User: The target is a response regulatory domain-containing protein from Alphaproteobacteria, and the starting design is an 85-residue minibinder.

Target: MKKPVVLVVEDDPLQMMIAGDLVEDALAPIFAQNADEAIVMLEGRDDIRIVLTDVDMPGSMDGLRLAAIVRNRWPPIQLVVVSGHMLLEHAELPERSRFFNKPYAPDKMIGALRSLVA

Starting design: SKKLIKELFELVKKSEKEMKKLLKELIKNPEEHEEVKIWVKKAYDAVDDAEKNNHSAEKIRYYISELEKLAKKNIKKLERAIANQ

The predicted pose of the binder on its target:
Amino acid sequence: MKKPVVLVVEDDPLQMMIAGDLVEDALAPIFAQNADEAIVMLEGRDDIRIVLTDVDMPGSMDGLRLAAIVRNRWPPIQLVVVSGHMLLEHAELPERSRFFNKPYAPDKMIGALRSLVA
Amino acid sequence: SKKLIKELFELVKKSEKEMKKLLKELIKNPEEHEEVKIWVKKAYDAVDDAEKNNHSAEKIRYYISELEKLAKKNIKKLERAIANQ
């Protein structure tokens, strides 16, 4: 059985490695370092089931804007949003987004990801 | 700090050496070779990131702890592959 694809959007190399290790037993991770790279990948393939994005990314586009773009342009894709900001729970998250504060419990994260592709 | 970044670098260097040693023991290893190559690149990227961004001692200690756990997991995976061939 082919594992569902998750696009991990993360600019921190260690966090990218941690996310990949966390998900690889259940999901097939692919990686983007920023929002622009993520959009190129989303435009270039049709098999992405989940976008897991860190919304604290610096650069040309923040992760909240990426999440909104994904929800709008690829409605079936499941969104999981990760942030170190306590106030993000009160921020405008796209509809049907799952949210985790950093640091998150690994077992809870992988359980949520598994449920989204079940 | 400079001492902690050196410790992080040495951890990655040691882990790379062990993984490459284990790869030589595998008969058919193209997938494992590619996985190790990717892991090593990302691990050195983490060292470079810590140095370039002047990460705090606390954050570098976190990097050391997490990379050590990830390295041990990959080494175990390679050891199981060797045992099963």
């Amino acid at each position: 059985m082919k594992k569902p694809v998750v696009l991990v959007v993360e600019d921190d190399p260690l966090q990218m490695m941690i996310a990949g290790d966390l998900v690889e037993d259940a999901l097939a991770p692919i990686f983007a370092q920023n929002a622009d790279e993520a959009i190129v990948m989303l435009e270039g393939r049709d098999d992405i089931r989940i976008v897991l994005t860190d919304v604290d990314m610096p650069g040309s586009m923040d992760g909240l804007r990426l999440a909104a773009i994904v929800r709008n342009r690829w409605p079936p894709i499941q969104l999981v949003v990760v942030s170190g900001h306590m106030l993000l729970e009160h921020a405008e998250l796209p509809e049907r987004s799952r949210f985790f504060n950093k640091p998150y419990a690994p077992d809870k994260m992988i359980g949520a990801l598994r449920s989204l592709v079940a | 700090s400079k001492k902690l970044i050196k410790e992080l670098f040495e951890l990655v260097k040691k882990s790379e050496k062990e993984m490459k040693k284990l790869l030589k023991e595998l008969i058919k290893n193209p997938e494992e070779h590619e996985e190790v190559k990717i892991w090593v690149k990302k691990a050195y990227d983490a060292v470079d990131d810590a140095e370039k961004n002047n990460h705090s001692a606390e954050k570098i200690r976190y990097y050391i702890s997490e990379l050590e756990k990830l390295a041990k997991k990959n080494i175990k995976k390679l050891e199981r592959a060797i045992a099963n061939q």

How does the binder sit?

Advisor: Its second and third helices cover a hydrophobic patch flanked by acidic residues. From helix 2, Trp39 and Lys42 touch target Met17, while Asp45 and Asp49 meet target Pro13, with Asp49 near target Asp12. From helix 3, Tyr62, Tyr63, Glu66 and Leu67 surround target Leu14, and Leu67 and Leu70 reach target Met17. Binder Tyr63 hydrogen-bonds to target Asp12, and binder Lys73 forms a salt bridge with target Asp21. All structures and binding effects here are computed, not measured.

User: Does K42V help or hurt?

Advisor: It hurts predicted binding badly. Binder Lys42 lies against target Met17, and with valine the model finds no reliable bound arrangement. A short, branched side chain probably cannot reach far enough. The start remains the incumbent, meaning the best design so far.

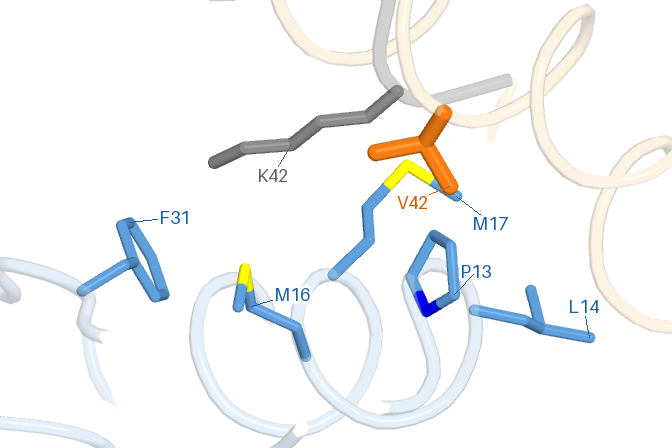
K42V is shown near target Met16, Met17 and Phe31, with the old side chain gray, the new one orange and target residues blue. Each close-up shows one of several predicted models, with close polar atoms joined by dashes; the description keeps to bonds found in a majority of the models.

User: True or false: relative to the incumbent, D45M/E66V/L70Q would favor binding.

Advisor: False; it is predicted to disfavor binding strongly. The original residues touch target Pro13, Leu14, Met17 and Asp21, and the mutant cannot be placed with confidence. Polar glutamine may suit Met17 less than leucine does, but no change is tested alone.

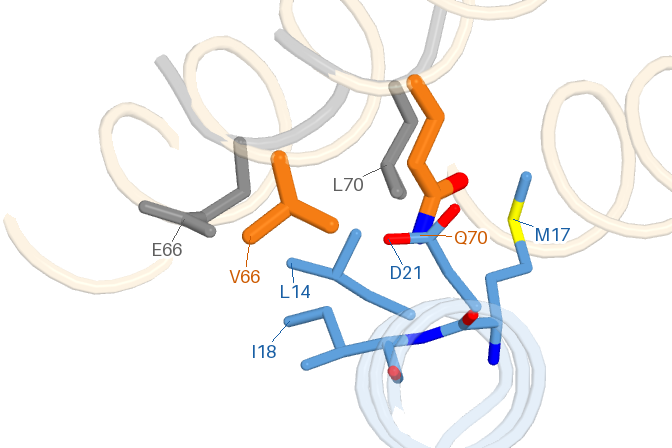
L70Q and E66V are laid onto the incumbent's pose beside target Leu14, Met17, Ile18 and Asp21.

User: Would D49Y leave the binder binding any differently?

Advisor: Yes, far more strongly, by prediction. Binder Asp49 holds a negative charge near target Asp12. Tyrosine keeps the Pro13 contact, rests against target Asp11 and Asp12, and hydrogen-bonds to Asp11, while binder Ala46 gains contact with target Leu14. Trading repulsion for packing probably explains the gain. This mutant becomes the incumbent.

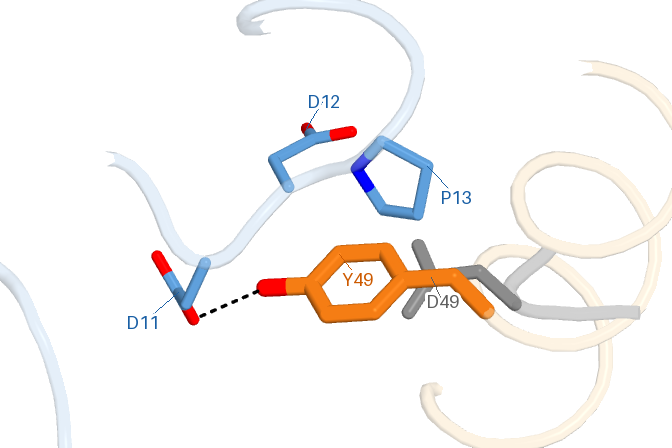
D49Y is shown with target Asp11, Asp12 and Pro13.

User: Does L67M reduce affinity?

Advisor: No, predicted affinity seems steady. Binder Leu67 touches target Leu14 and Met17; methionine keeps only Met17, while binder Leu70 picks up target Ile18. These hydrophobic contacts may offset each other, and the incumbent stays.

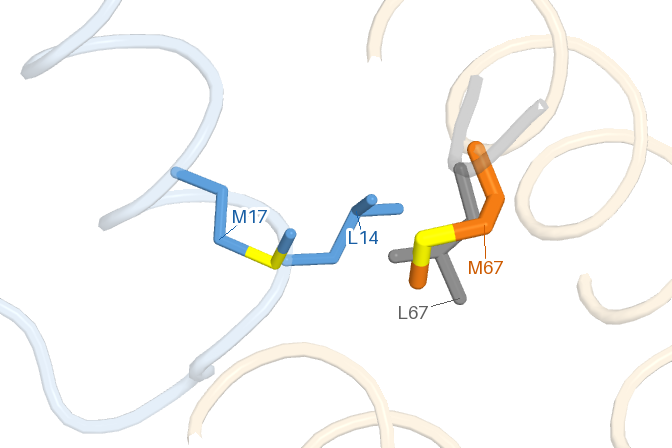
L67M is shown with target Leu14 and Met17.

User: Quick question: does A43L make it bind better?

Advisor: No, it is predicted to bind worse. Ala43, on binder helix 2, only grazes target Met17, and leucine makes fuller contact. The contacts do not explain the loss, though crowding is possible.

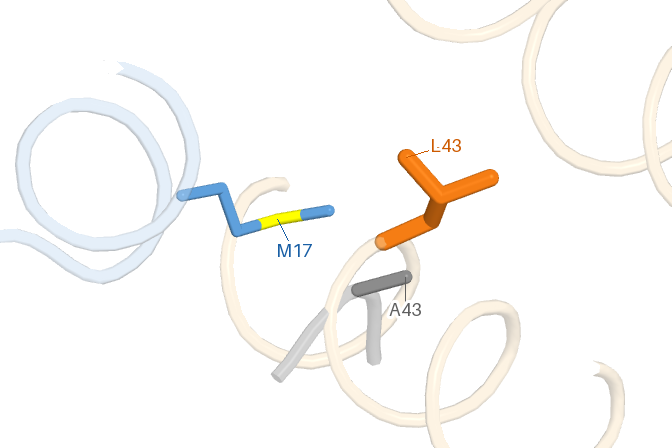
A43L is shown with target Met17.

User: Does W39R/Y49G/Y62G help or hurt?

Advisor: It hurts greatly in the model, leaving no trustworthy complex. The binder gives up aromatic rings that cover target Met17, Asp11 through Pro13, and Leu14. Glycine also tends to destabilize helices, so both packing and fold may suffer.

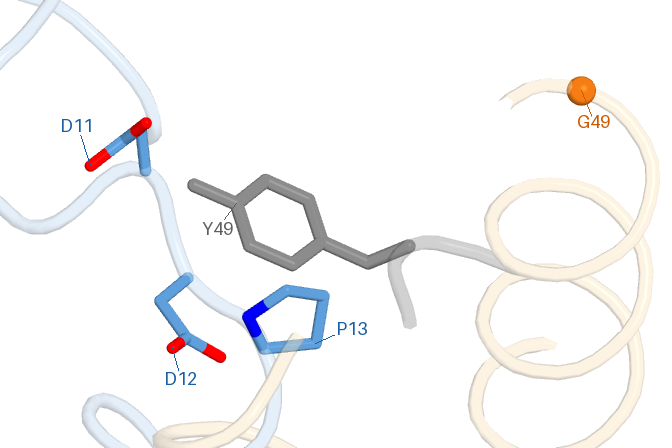
Y49G is laid onto the incumbent's pose beside target Asp11, Asp12 and Pro13.

User: True or false: D45W would favor binding over the incumbent.

Advisor: False; computed binding is about the same. Tryptophan keeps the aspartate's contact with target Pro13 and extends to target Met16 and Gln33. The wider reach brings no evident benefit, so the binder keeps Asp45.

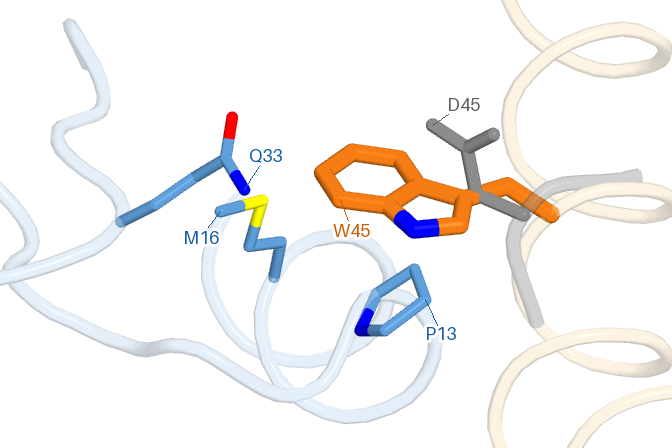
D45W is shown with target Pro13, Met16 and Gln33.

User: Would D45L/Y49F/L67Y bind any differently from the incumbent?

Advisor: Yes, far more weakly in the prediction, with no dependable placement. Binder Asp45 and Tyr49 cover the target's Pro13 region, and Leu67 sits against target Leu14 and Met17. Tyrosine may be too bulky at 67, but the changes' effects cannot be separated here.

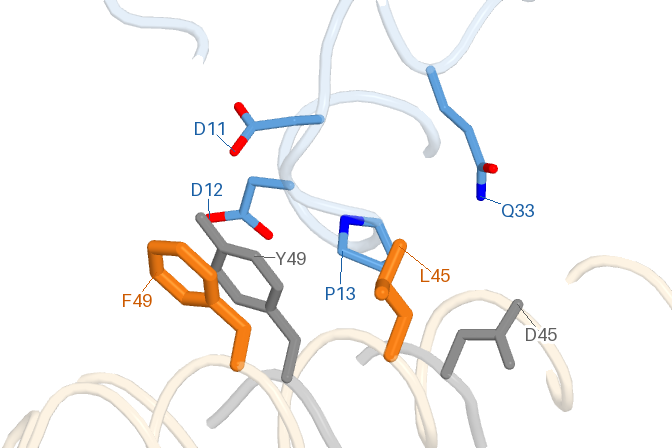
Y49F and D45L are laid onto the incumbent's pose beside target Asp11, Asp12, Pro13 and Gln33.

User: Does W39I/A46L/E66Q reduce affinity?

Advisor: Yes, predicted affinity falls sharply, and the binding mode becomes uncertain. In the incumbent, Trp39 covers target Met17, Ala46 fits against target Pro13 and Leu14, and Glu66 touches Leu14 and target Ile18. Losing the large ring or overfilling the alanine's space could each contribute.

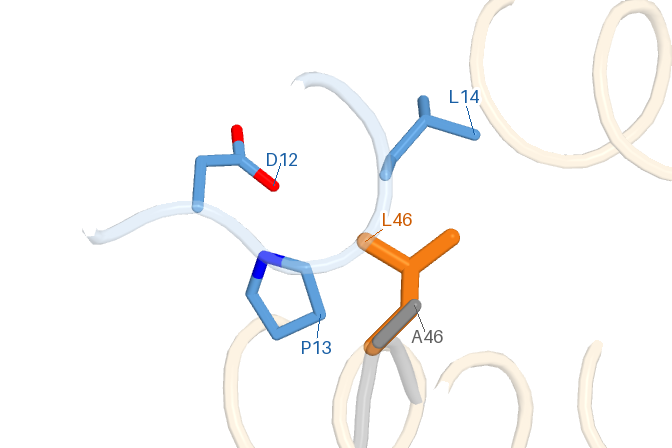
A46L is laid onto the incumbent's pose beside target Asp12, Pro13 and Leu14.

User: Does A43L/A46F/E66I make it bind better?

Advisor: No, modelled binding is far worse, with no convincing fit. Both binder alanines face the target's hydrophobic patch, and enlarging them may hold helix 2 away. A43L is unfavorable alone, but the shares of A46F and of E66I, beside target Leu14 and Ile18, are unknown.

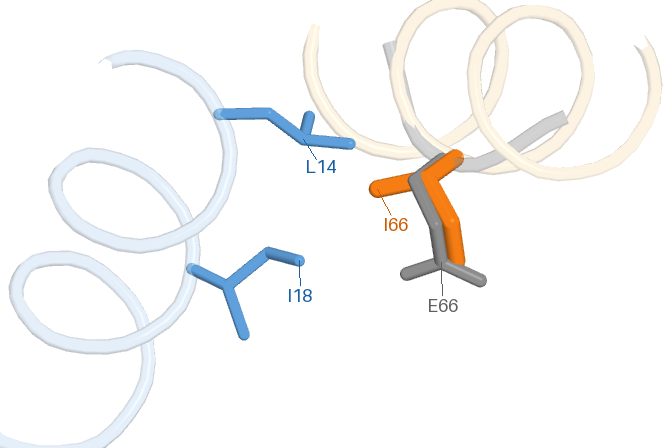
E66I is laid onto the incumbent's pose beside target Leu14 and Ile18.

User: Does Y63I help or hurt?

Advisor: It hurts predicted binding severely. Isoleucine still touches target Leu14 but cannot make the tyrosine's hydrogen bond to target Asp12. Binder Ala46 also loses Leu14, and a new salt bridge from binder Lys77 to target Glu24 does not compensate. The site seems to want a ring tipped with a hydroxyl.

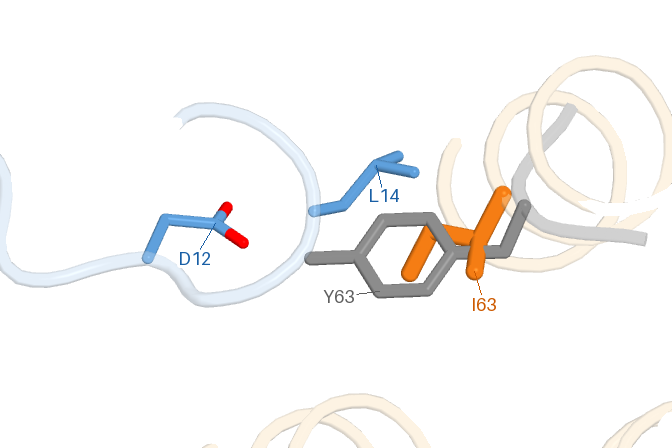
Y63I is shown with target Asp12 and Leu14.

User: True or false: E35K/K42F/L67I would favor binding over the incumbent.

Advisor: True; predicted binding improves. In the incumbent, Lys42 touches target Met16 and Met17; phenylalanine keeps both and adds target Phe31. Binder Ile67 retains target Leu14 but loses Met17, and position 35 has no lasting contact either way. Elsewhere in the binder, Ala43 gains Met17, Ala46 loses Leu14, and Lys77 pairs with target Glu24. Aromatic packing is a plausible cause, though it is not isolated. All three changes enter the incumbent.

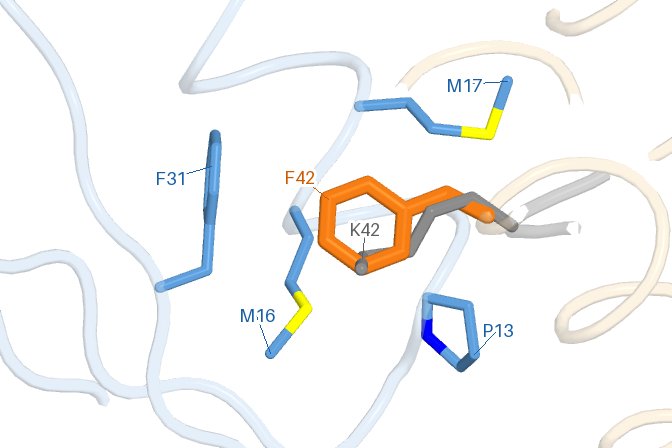
K42F is shown with target Pro13, Met16, Met17 and Phe31.

User: Would Y49F alone make any difference to binding?

Advisor: No, essentially none is predicted. Phenylalanine loses the hydrogen bond to target Asp11 but still covers Asp11, Asp12 and Pro13, suggesting that the ring matters more than the hydroxyl here. The binder keeps Tyr49.

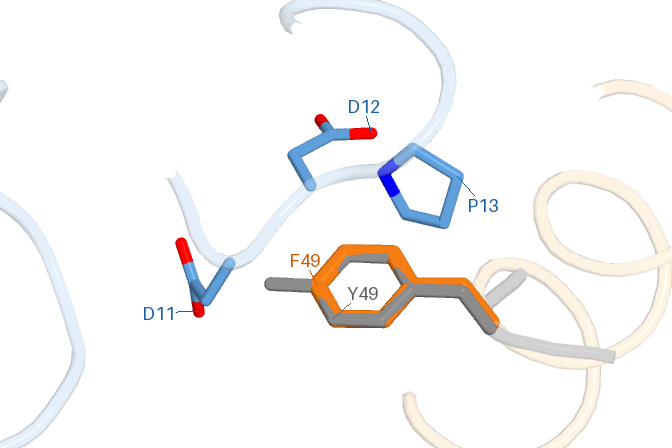
Y49F is shown with target Asp11, Asp12 and Pro13.

User: Does K73Y reduce affinity?

Advisor: No, computed affinity holds steady. Tyrosine still touches target Asp21 but trades that salt bridge for a hydrogen bond to target Glu24. Binder Leu70, Asn74 and Lys77 gain contacts with target Ile18, Asp21 and Asp25, respectively. The exchange appears even, and Lys73 stays.

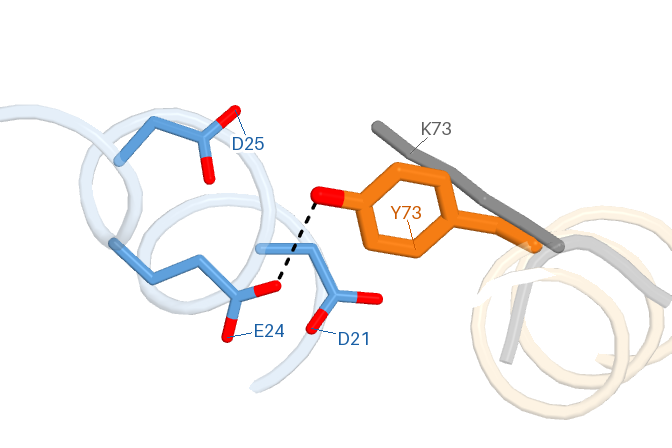
K73Y is shown with target Asp21, Glu24 and Asp25.

User: Quick question: does N74R make it bind better?

Advisor: Yes, predicted binding goes up. Asn74, on binder helix 3, has no consistent partner, whereas arginine forms a salt bridge with target Glu24. Binder Lys35 also reaches Glu24, Leu70 meets target Ile18, and Lys77 pairs with target Asp25. A long, positive side chain likely suits this acidic stretch. This mutant becomes the incumbent.

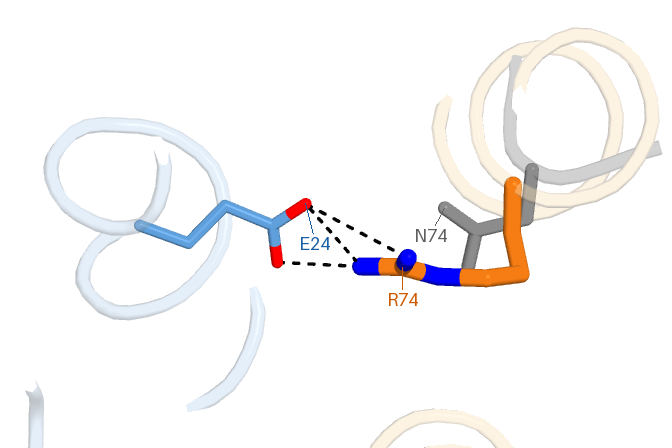
N74R is shown with target Glu24.

User: Does F42Y/Y62I/L70Y help or hurt?

Advisor: It hurts predicted binding. The new tyrosines keep their predecessors' contacts, with Tyr42 adding target Pro13, but binder position 62 lets go of target Leu14 and Ala43 loses target Met17. Those losses may outweigh new salt bridges to target Asp21 and Asp25 and binder Ala46's return to Leu14. No single change can be blamed.

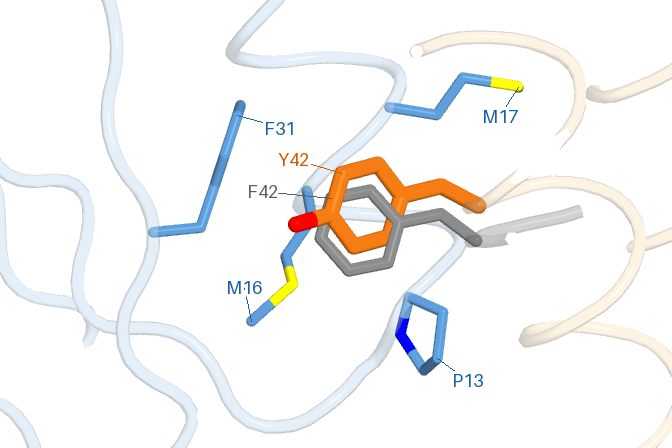
F42Y is shown with target Pro13, Met16, Met17 and Phe31.

User: True or false: L70W would favor binding over the incumbent.

Advisor: False; it is expected to weaken binding. Binder Leu70 touches target Met17, Ile18 and Asp21. Tryptophan loses Met17, as does binder Ala43, and binder Lys73 loses its salt bridge to Asp21. Although binder Ala46 and Glu66 gain contacts, the large ring probably shifts the fit unfavorably.

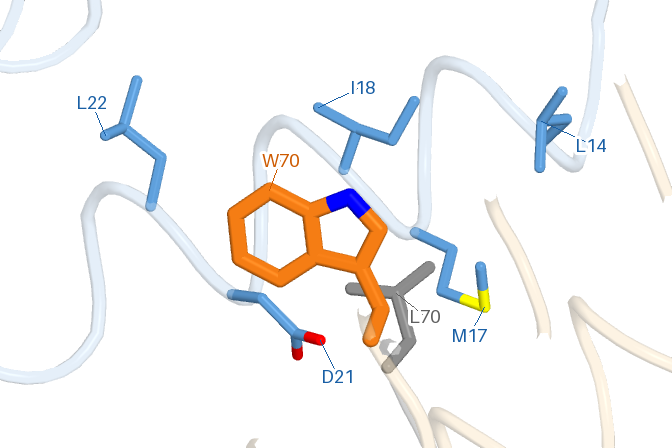
L70W is shown with target Leu14, Met17, Ile18, Asp21 and Leu22.

User: Which design comes out best, and what does this target want?

Advisor: The best carries E35K/K42F/D49Y/L67I/N74R. It is predicted to bind far better than the start, with a confidently modelled interface.

Final design: SKKLIKELFELVKKSEKEMKKLLKELIKNPEEHEKVKIWVKFAYDAVDYAEKNNHSAEKIRYYISEIEKLAKKRIKKLERAIANQ

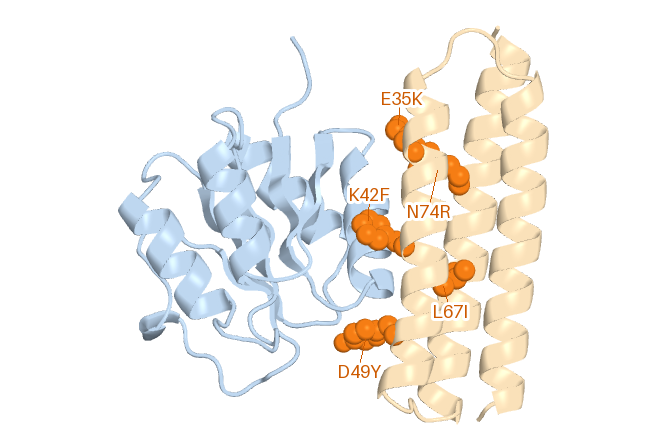
The final complex shows the target in pale blue and the binder in pale orange, with side chains that differ from the start as orange spheres.

The predictions favor covering the target's Pro13, Leu14 and Met17 patch while complementing the acids around it. On the binder, that means an aromatic ring at 49, tyrosine at 63 to hydrogen-bond with target Asp12, and arginine at 74, which joins Lys35, Lys73 and Lys77 opposite target Asp21, Glu24 and Asp25. Medium-sized aliphatic side chains suit binder positions 67 and 70. Phe42, Trp39 and Tyr62 also appear favored, though that evidence comes from combined changes.

They argue against a negative charge at 49, valine at 42, isoleucine at 63, and extra bulk at 43, 70 and possibly 46. Touching more of the target does not by itself improve predicted binding.